Tuning a minibinder against a MarR-type helix-turn-helix protein

The target is an HTH marR-type domain-containing protein, shown here as what may be a single domain: MGKPSHLVEFEHMVLGRHQLSSTTRRHQEGRLERSAYIMLSRIEVQGPMSIGQLSDAFQLDVSTVNRQTAHAMRAGLLERIPDPEGGMARKFRLTEEGERRLREERDTHVKDLDRVFEDWSAEDVETFARYLQRFNTSVERITGQPWPRS

The starting design is a 91-residue minibinder: GMTYSELMENYPELRRLKERLRRKYGLKGSRSDVHDFFLDVALEAIEAAEEAGIDDEDDVFASADADEYAFLYRDPDFREVYRLLRRIFSA

Co-folded model of the target and the binder:
Amino acid sequence: MGKPSHLVEFEHMVLGRHQLSSTTRRHQEGRLERSAYIMLSRIEVQGPMSIGQLSDAFQLDVSTVNRQTAHAMRAGLLERIPDPEGGMARKFRLTEEGERRLREERDTHVKDLDRVFEDWSAEDVETFARYLQRFNTSVERITGQPWPRS
Amino acid sequence: GMTYSELMENYPELRRLKERLRRKYGLKGSRSDVHDFFLDVALEAIEAAEEAGIDDEDDVFASADADEYAFLYRDPDFREVYRLLRRIFSA
């Protein structure tokens, strides 16, 4: 019996088109760009990462990653350190400012989601998050691109 | 996008140069981190040169006097890695 995957495909496509946040104030206040938010979030959960590791994780050109990390360093969000595991690669770690900016950005995203879930029960929100995680981990198993958690 | 693995597949001379450098300097480690060291250093130099507005290769590496990797900047194989990557990403 075929599963109704077309229902998931449709909603996933629609989800990719939505933006919850106001664009005016964020553009002018120096909010984290989406690419920076994702990159800092990955380093936060995984620990220090090299250019090659980031390139593999996001399937981006190493030149793109090199520019993104250089930009983040100039903004004071990342710092380069020797590999804590004793390897030769130079790795990037969040600075205290990077951690602060990441938390602020994440809090803004959570507030935006609170508006979406205003009339949902806490139980339904938790259930939705559990199914999202199940979906994401199923995709990661197939692509071989795991996102580390906790 | 071009990861280091895709670069090595698409540019065999880059793979050859990287292997010569690894053999010359005896670098060891995991495939993902230490394997790419020479490329990391070259990419960082390209970005630094772009930031400083420096086009002359000798000028790029002349200011890296106290860097623990200064020995690489004089290596002809490393210089060729730098030139190759610069050509690849400047098109």

Nothing here is measured in a lab: the structures come from a prediction model, and so does the call on each mutation's effect.

Round 1 tries Y4→P + E44→N, in the binder's first and third helices. The starting design has no reliable placement on the target, so neither old residue has a known partner. Predicted binding is weaker, and the starting design remains the current lead. The variant cannot be placed reliably either, leaving no contacts to explain the result.

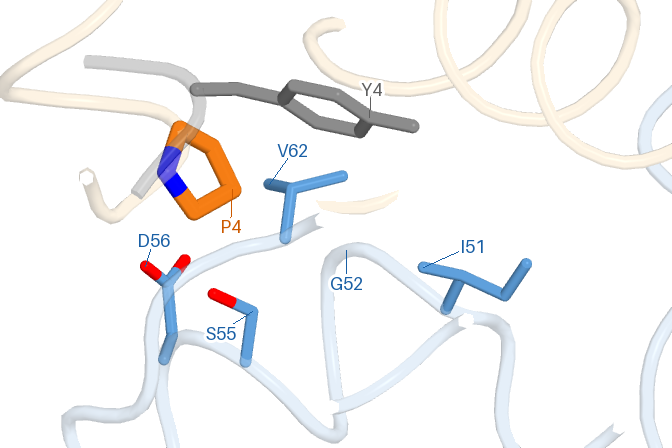
Y4→P near the target's I51, G52, S55, D56 and V62, with the old side chain in gray, the new one in orange and target residues in blue. In every panel, a dashed line is a polar contact in that particular model; the description keeps to bonds found in a majority of the models.

Round 2 changes the same unplaced tyrosine on its own, with Y4→L. This is a predicted gain, and the variant becomes the current lead. The binder now settles into a defined position, where L4 rests against the target's G52 and makes a backbone hydrogen bond to its S55. Leucine probably fits the surface around that glycine more comfortably than a long aromatic side chain does.

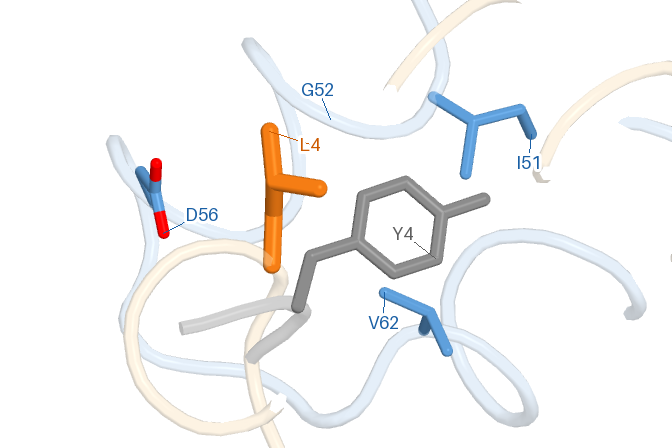
Y4→L beside the target's I51, G52, D56 and V62.

Round 3 is L7→V + L43→N. Both leucines touch the target's V62, and L43, in the third helix, also meets its N66 through packing and a backbone hydrogen bond. The pair is predicted to bind far worse and is dropped. The model can no longer dock the binder with confidence. Shortening one leucine and making the other polar plausibly strips the hydrophobic cover from V62, though either could be responsible.

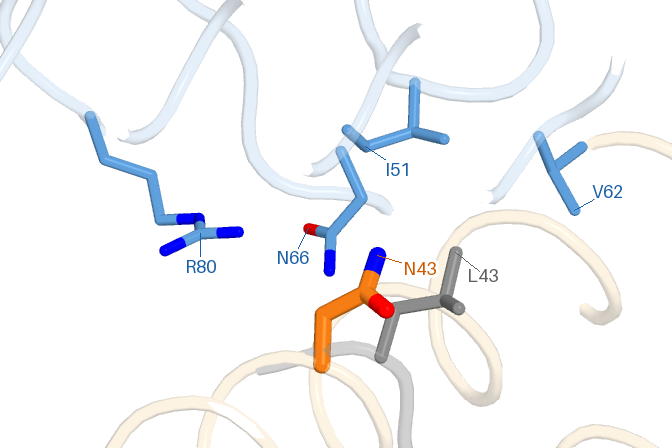
L43→N laid onto the earlier design's pose, with the target's I51, V62, N66 and R80.

Round 4 combines S5→T + E47→L. In the first helix, S5 hydrogen-bonds to the target's D56, partly through the backbone. In the third, E47 touches the target's A70 and forms a salt bridge with its R74. Predicted binding is much stronger, so both mutations join the current lead. T5 still bonds to D56, while L47 lies against the target's R67. The binder's E50 also gains a salt bridge to R67, and its M2 a backbone hydrogen bond to the target's D61. Arginine's hydrocarbon stem can make a good partner for leucine, but the two mutations share the credit.

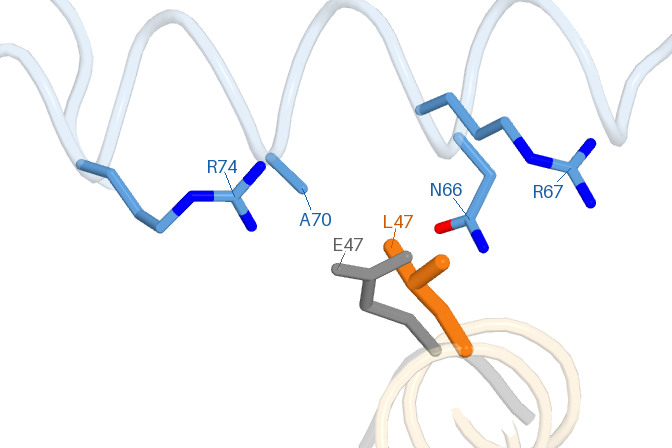
E47→L among the target's N66, R67, A70 and R74.

Round 5 makes two charge-preserving swaps, K28→R + D40→E. K28, in a loop, only grazes the target's M88, whereas D40, in the third helix, touches the target's I51 and R90 and forms salt bridges with R80 and R90. The result is a large predicted loss. R28 grazes M88 as before. E40 keeps the salt bridges and bonds to the backbone of R90, but leaves I51, and the binder's L47 comes away from the target's R67. The longer acid may push the helix out of position.

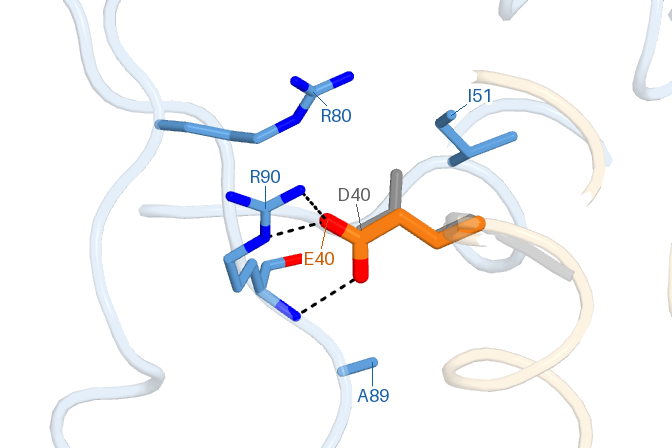
D40→E with the target's I51, R80, A89 and R90.

Round 6 brings F37→R + L43→M + F89→L. F37 sits against the target's M88 and A89, L43 against its V62 and N66, and F89, in the sixth helix, against its V62 and S63. Together these are expected to hurt badly. No trustworthy binding position survives. With several hydrophobic contacts altered at once, the damage cannot be assigned to any one.

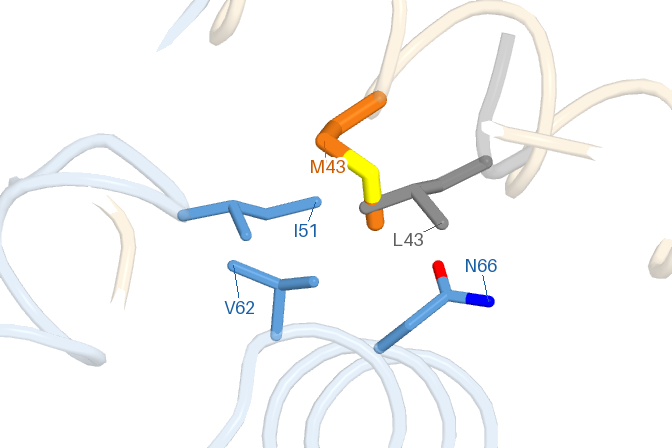
L43→M next to the target's I51, V62 and N66.

Round 7 tests L43→A alone, trimming the side chain that covers the target's V62 and N66. Predicted binding is far weaker. A43 keeps the backbone hydrogen bond to N66 but loses the packing, and the binder's L47 slides from the target's R67 to A70. Alanine is well suited to helices, so the likely problem is the missing hydrophobic bulk.

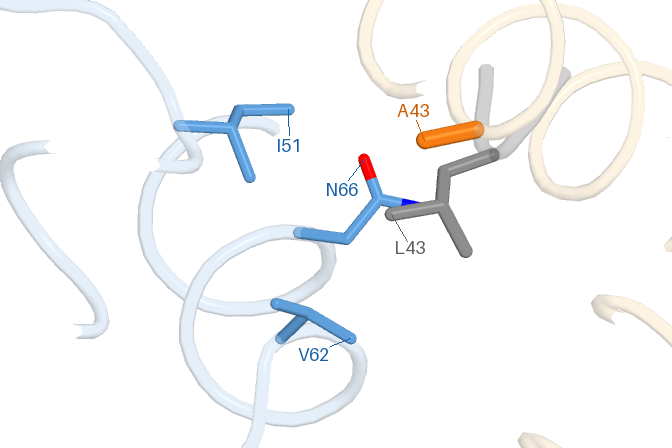
L43→A with the target's I51, V62 and N66.

Round 8 is D59→E + F71→Y + Y73→F, in the binder's fourth and fifth helices. None of these residues is in steady contact with the target. The variant is predicted to bind better and takes over as the current lead. The new side chains make no lasting target contact either, so the interface offers no explanation. An effect on the binder's own fold is possible.

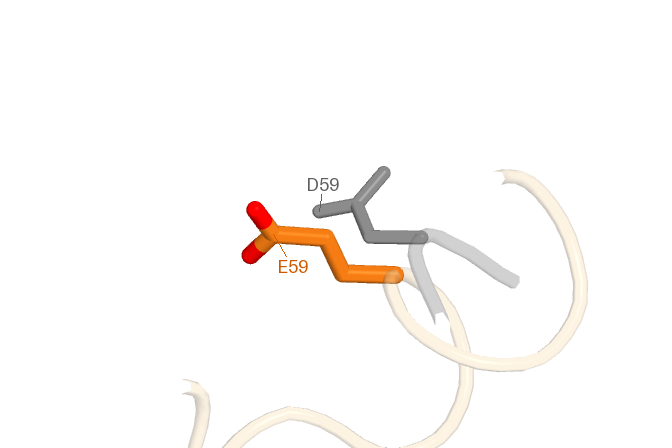
D59→E, with no target residue close enough to be drawn.

Round 9 pairs S32→R + L39→V, both in the third helix. S32 has no consistent partner, and L39 touches the target's V62. The combination is expected to help, and both mutations are carried forward. R32 forms a salt bridge with the target's D56, and V39 stays on V62. Elsewhere, the binder's T3, L4 and F89 pick up the target's D56, V62 and D61 respectively, while its D40 loses some packing against R90. The new charge pair is an attractive explanation, though the smaller valine may also let the surfaces sit closer.

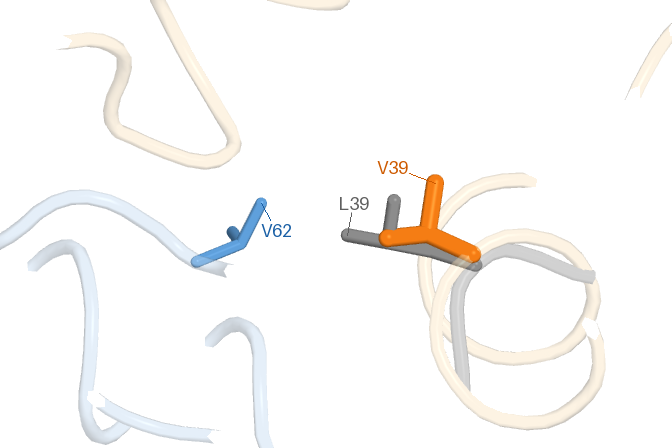
L39→V beside the target's V62.

Round 10 tries L4→F + D33→Y + E44→D. L4 touches the target's G52, S55 and V62. D33, in the third helix, sits near the like-charged D83 of the target, but nestles against G87 and M88 and hydrogen-bonds to the backbone of M88 and A89. Further along that helix, E44 forms salt bridges with the target's R80 and R90. The predicted loss is large. F4 adds contact with D56, but Y33 gives up the backbone bonds and the shorter D44 reaches only R80. Those lost polar contacts may outweigh anything the rings add.

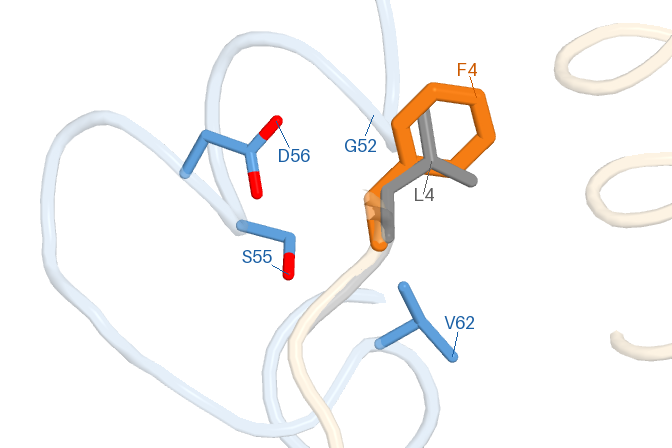
L4→F among the target's G52, S55, D56 and V62.

Round 11 is R32→Q + D40→Y + L47→Q. On the target, R32 pairs with D56, D40 touches I51 and pairs with R80 and R90, and L47 lies along N66 and R67. This variant is predicted to bind much worse. Q32 hardly reaches D56. Y40 spreads across the target's I51, R80, R90 and F92, and Q47 hydrogen-bonds to N66, but the salt bridges from positions 32 and 40 are gone. Broader contact seems a poor substitute for matched charges here.

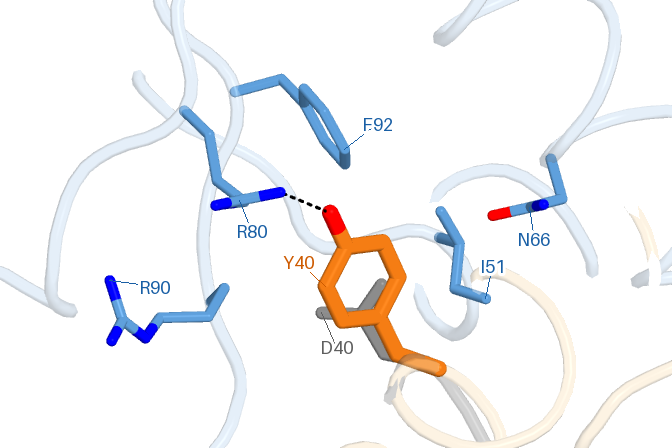
D40→Y surrounded by the target's I51, N66, R80, R90 and F92.

Round 12 applies L4→Y + L47→V to the leucines that meet the target's G52, S55 and V62, and its N66 and R67, respectively. Predicted binding comes out far weaker. Y4 holds no steady contact, and V47 retains only N66. The binder's T3, D40 and F89 lose contacts too. Tyrosine's poor fit would agree with round 2, although valine's shorter reach may contribute.

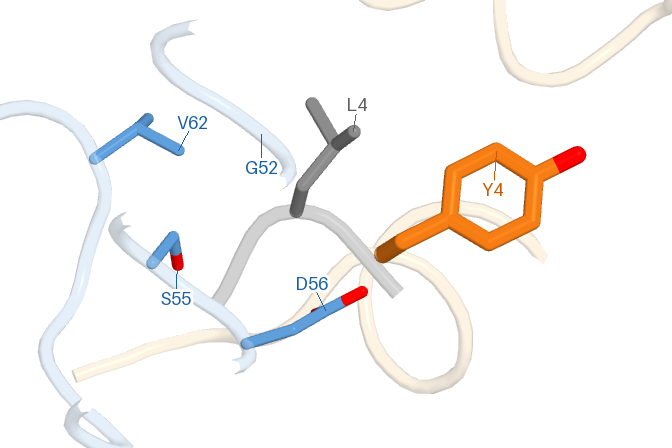
L4→Y near the target's G52, S55, D56 and V62.

Round 13 makes M2→L + V41→I. M2, in the N-terminal loop, forms backbone hydrogen bonds with the target's D61 and V62, while V41, in the third helix, just brushes its R90. Predicted binding is essentially unchanged, and the current lead stays. L2 and I41 reproduce those contacts, as one might expect when the bonds come from the backbone or the side chain sits at the edge.

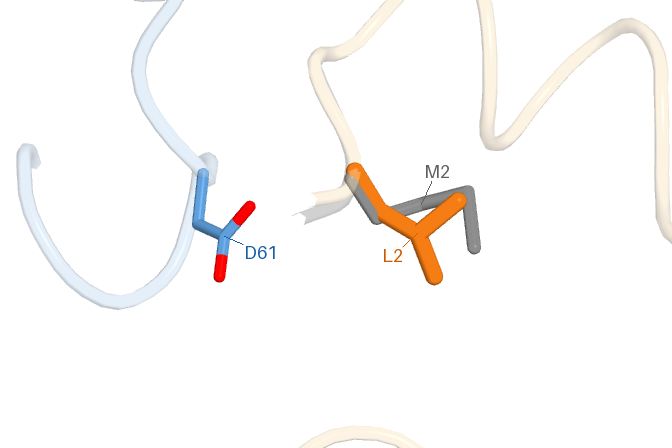
M2→L next to the target's D61.

Round 14 is F37→Y alone, at a third-helix ring resting on the target's M88. The prediction hardly moves, and the mutation is not kept. Y37 touches both M88 and A89 of the target. The ring probably does the same job with or without a hydroxyl.

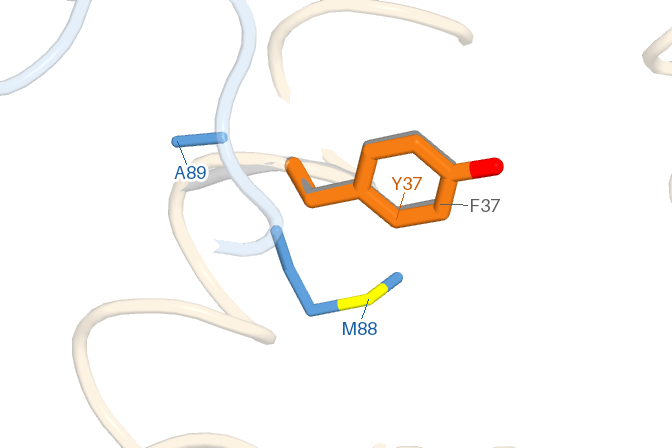
F37→Y against the target's M88 and A89.

Round 15 combines G1→D + M2→Q + E51→Q. G1 skims the target's D61, M2 makes its backbone bonds to D61 and V62, and E51, in the third helix, has a salt bridge to the target's R74. The predicted effect is about neutral, so the current lead stands. D1 brings a like charge up against D61, Q2 preserves the backbone bonds, and Q51 only brushes R74. That salt bridge appears dispensable, unless another change masks its loss.

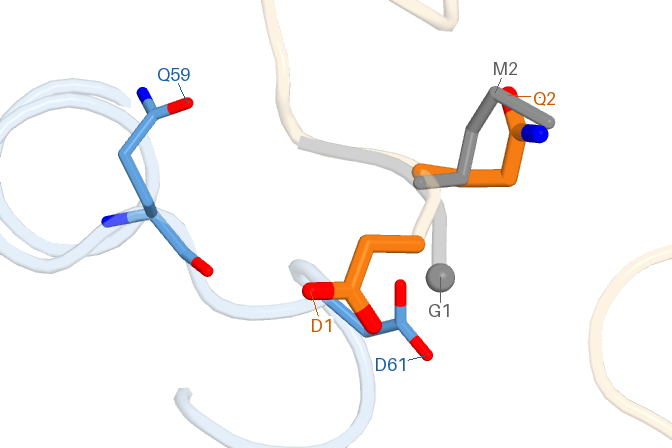
G1→D + M2→Q near the target's Q59 and D61.

Round 16 tries M2→F + L47→N, changing the residue bonded to the target's D61 and V62 and the leucine along its N66 and R67. These mutations are expected to hurt a great deal. F2 keeps only the bond to V62, and N47 hydrogen-bonds to N66 but leaves R67. The binder's T3, V39 and D40 also shed contacts. Losing the leucine is a plausible cause, as in rounds 11 and 12, but a ring at position 2 may be costly too.

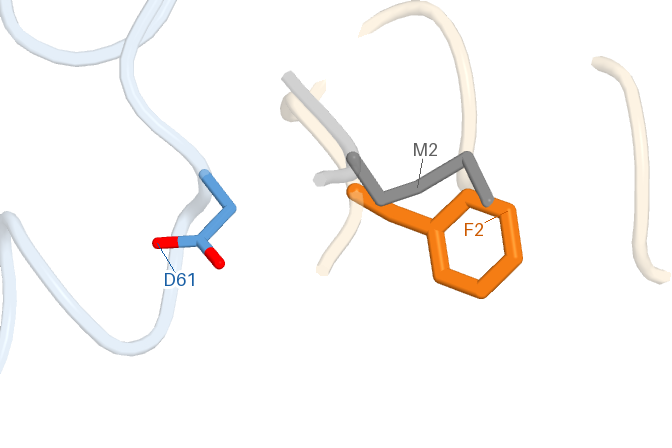
M2→F beside the target's D61.

Round 17 is D33→W alone. The aspartate bonds to the backbone of the target's M88 and A89, close to its acidic D83. Predicted binding falls sharply. The model loses any dependable placement for the binder. As with tyrosine in round 10, a bulky ring probably cannot replace a small hydrogen-bond acceptor against this loop, even though it removes the charge repulsion.

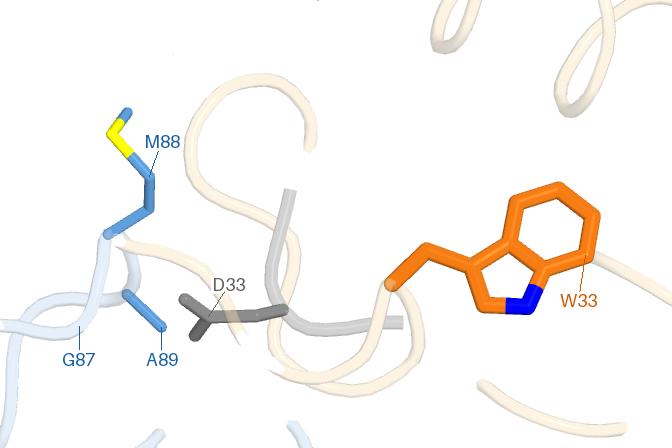
D33→W laid onto the earlier design's pose, with the target's G87, M88 and A89.

Round 18 pairs R32→K + F89→I. R32 forms the salt bridge with the target's D56, and F89 covers its D61, V62 and S63. Predicted binding stays about level, and neither mutation is adopted. K32 keeps the salt bridge, while I89 touches only S63. A positive charge at 32 and a smaller hydrophobic group at 89 appear to suffice.

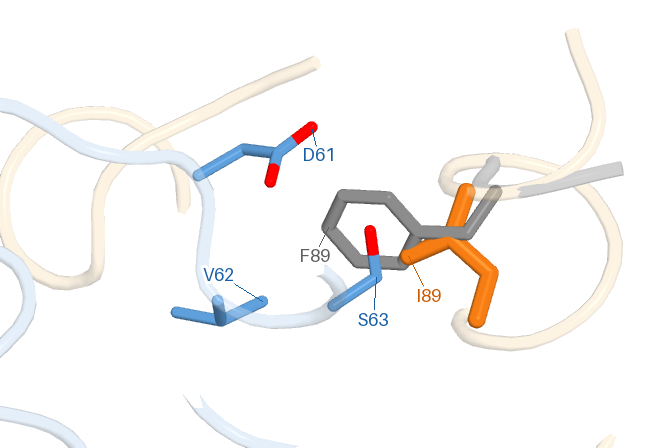
F89→I with the target's D61, V62 and S63.

The best design overall is the lead from round 9, carrying Y4→L + S5→T + S32→R + L39→V + E47→L + D59→E + F71→Y + Y73→F. It has a confidently modelled interface and is predicted to bind far better than the start.

Its sequence is: GMTLTELMENYPELRRLKERLRRKYGLKGSRRDVHDFFVDVALEAILAAEEAGIDDEDEVFASADADEYAYLFRDPDFREVYRLLRRIFSA

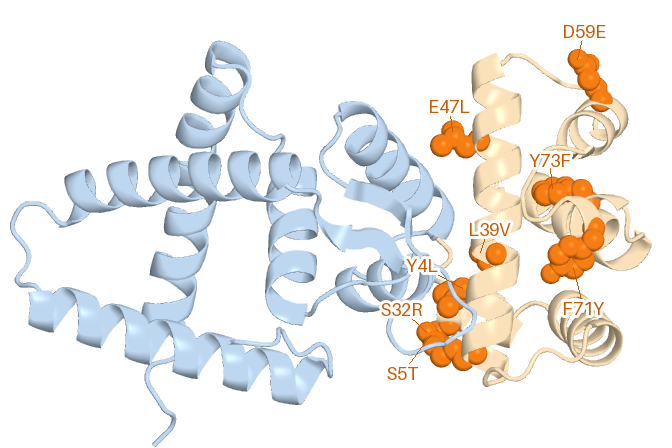
The whole final complex, with the target in pale blue, the binder in pale orange and side chains that differ from the start as orange spheres.

Against this target, the predictions favor aliphatic side chains over G52, V62, N66 and the stem of R67. That means leucine at binder positions 4 and 43, each supported by a single mutation, and probably at 47, with valine at 39. Around that core, they favor small hydrogen-bond acceptors and matched charges. The binder's D33 holds the backbone of the target's M88 and A89, its D40 and E44 face the target's R80 and R90, and its E50 meets R67. The target's D56 is served by the binder's T3 and T5 and by arginine or lysine at 32.

There appears to be more freedom at binder position 2, where leucine and glutamine preserve the backbone bonds, at 37, where phenylalanine and tyrosine both work, and at 41, 51 and 89. The predictions argue against aromatic rings at 4 and 33 and against shrinking L43. With less certainty, since those mutations came in combinations, they also discourage lengthening or neutralizing D40, shortening E44, and placing a short or polar side chain at 47.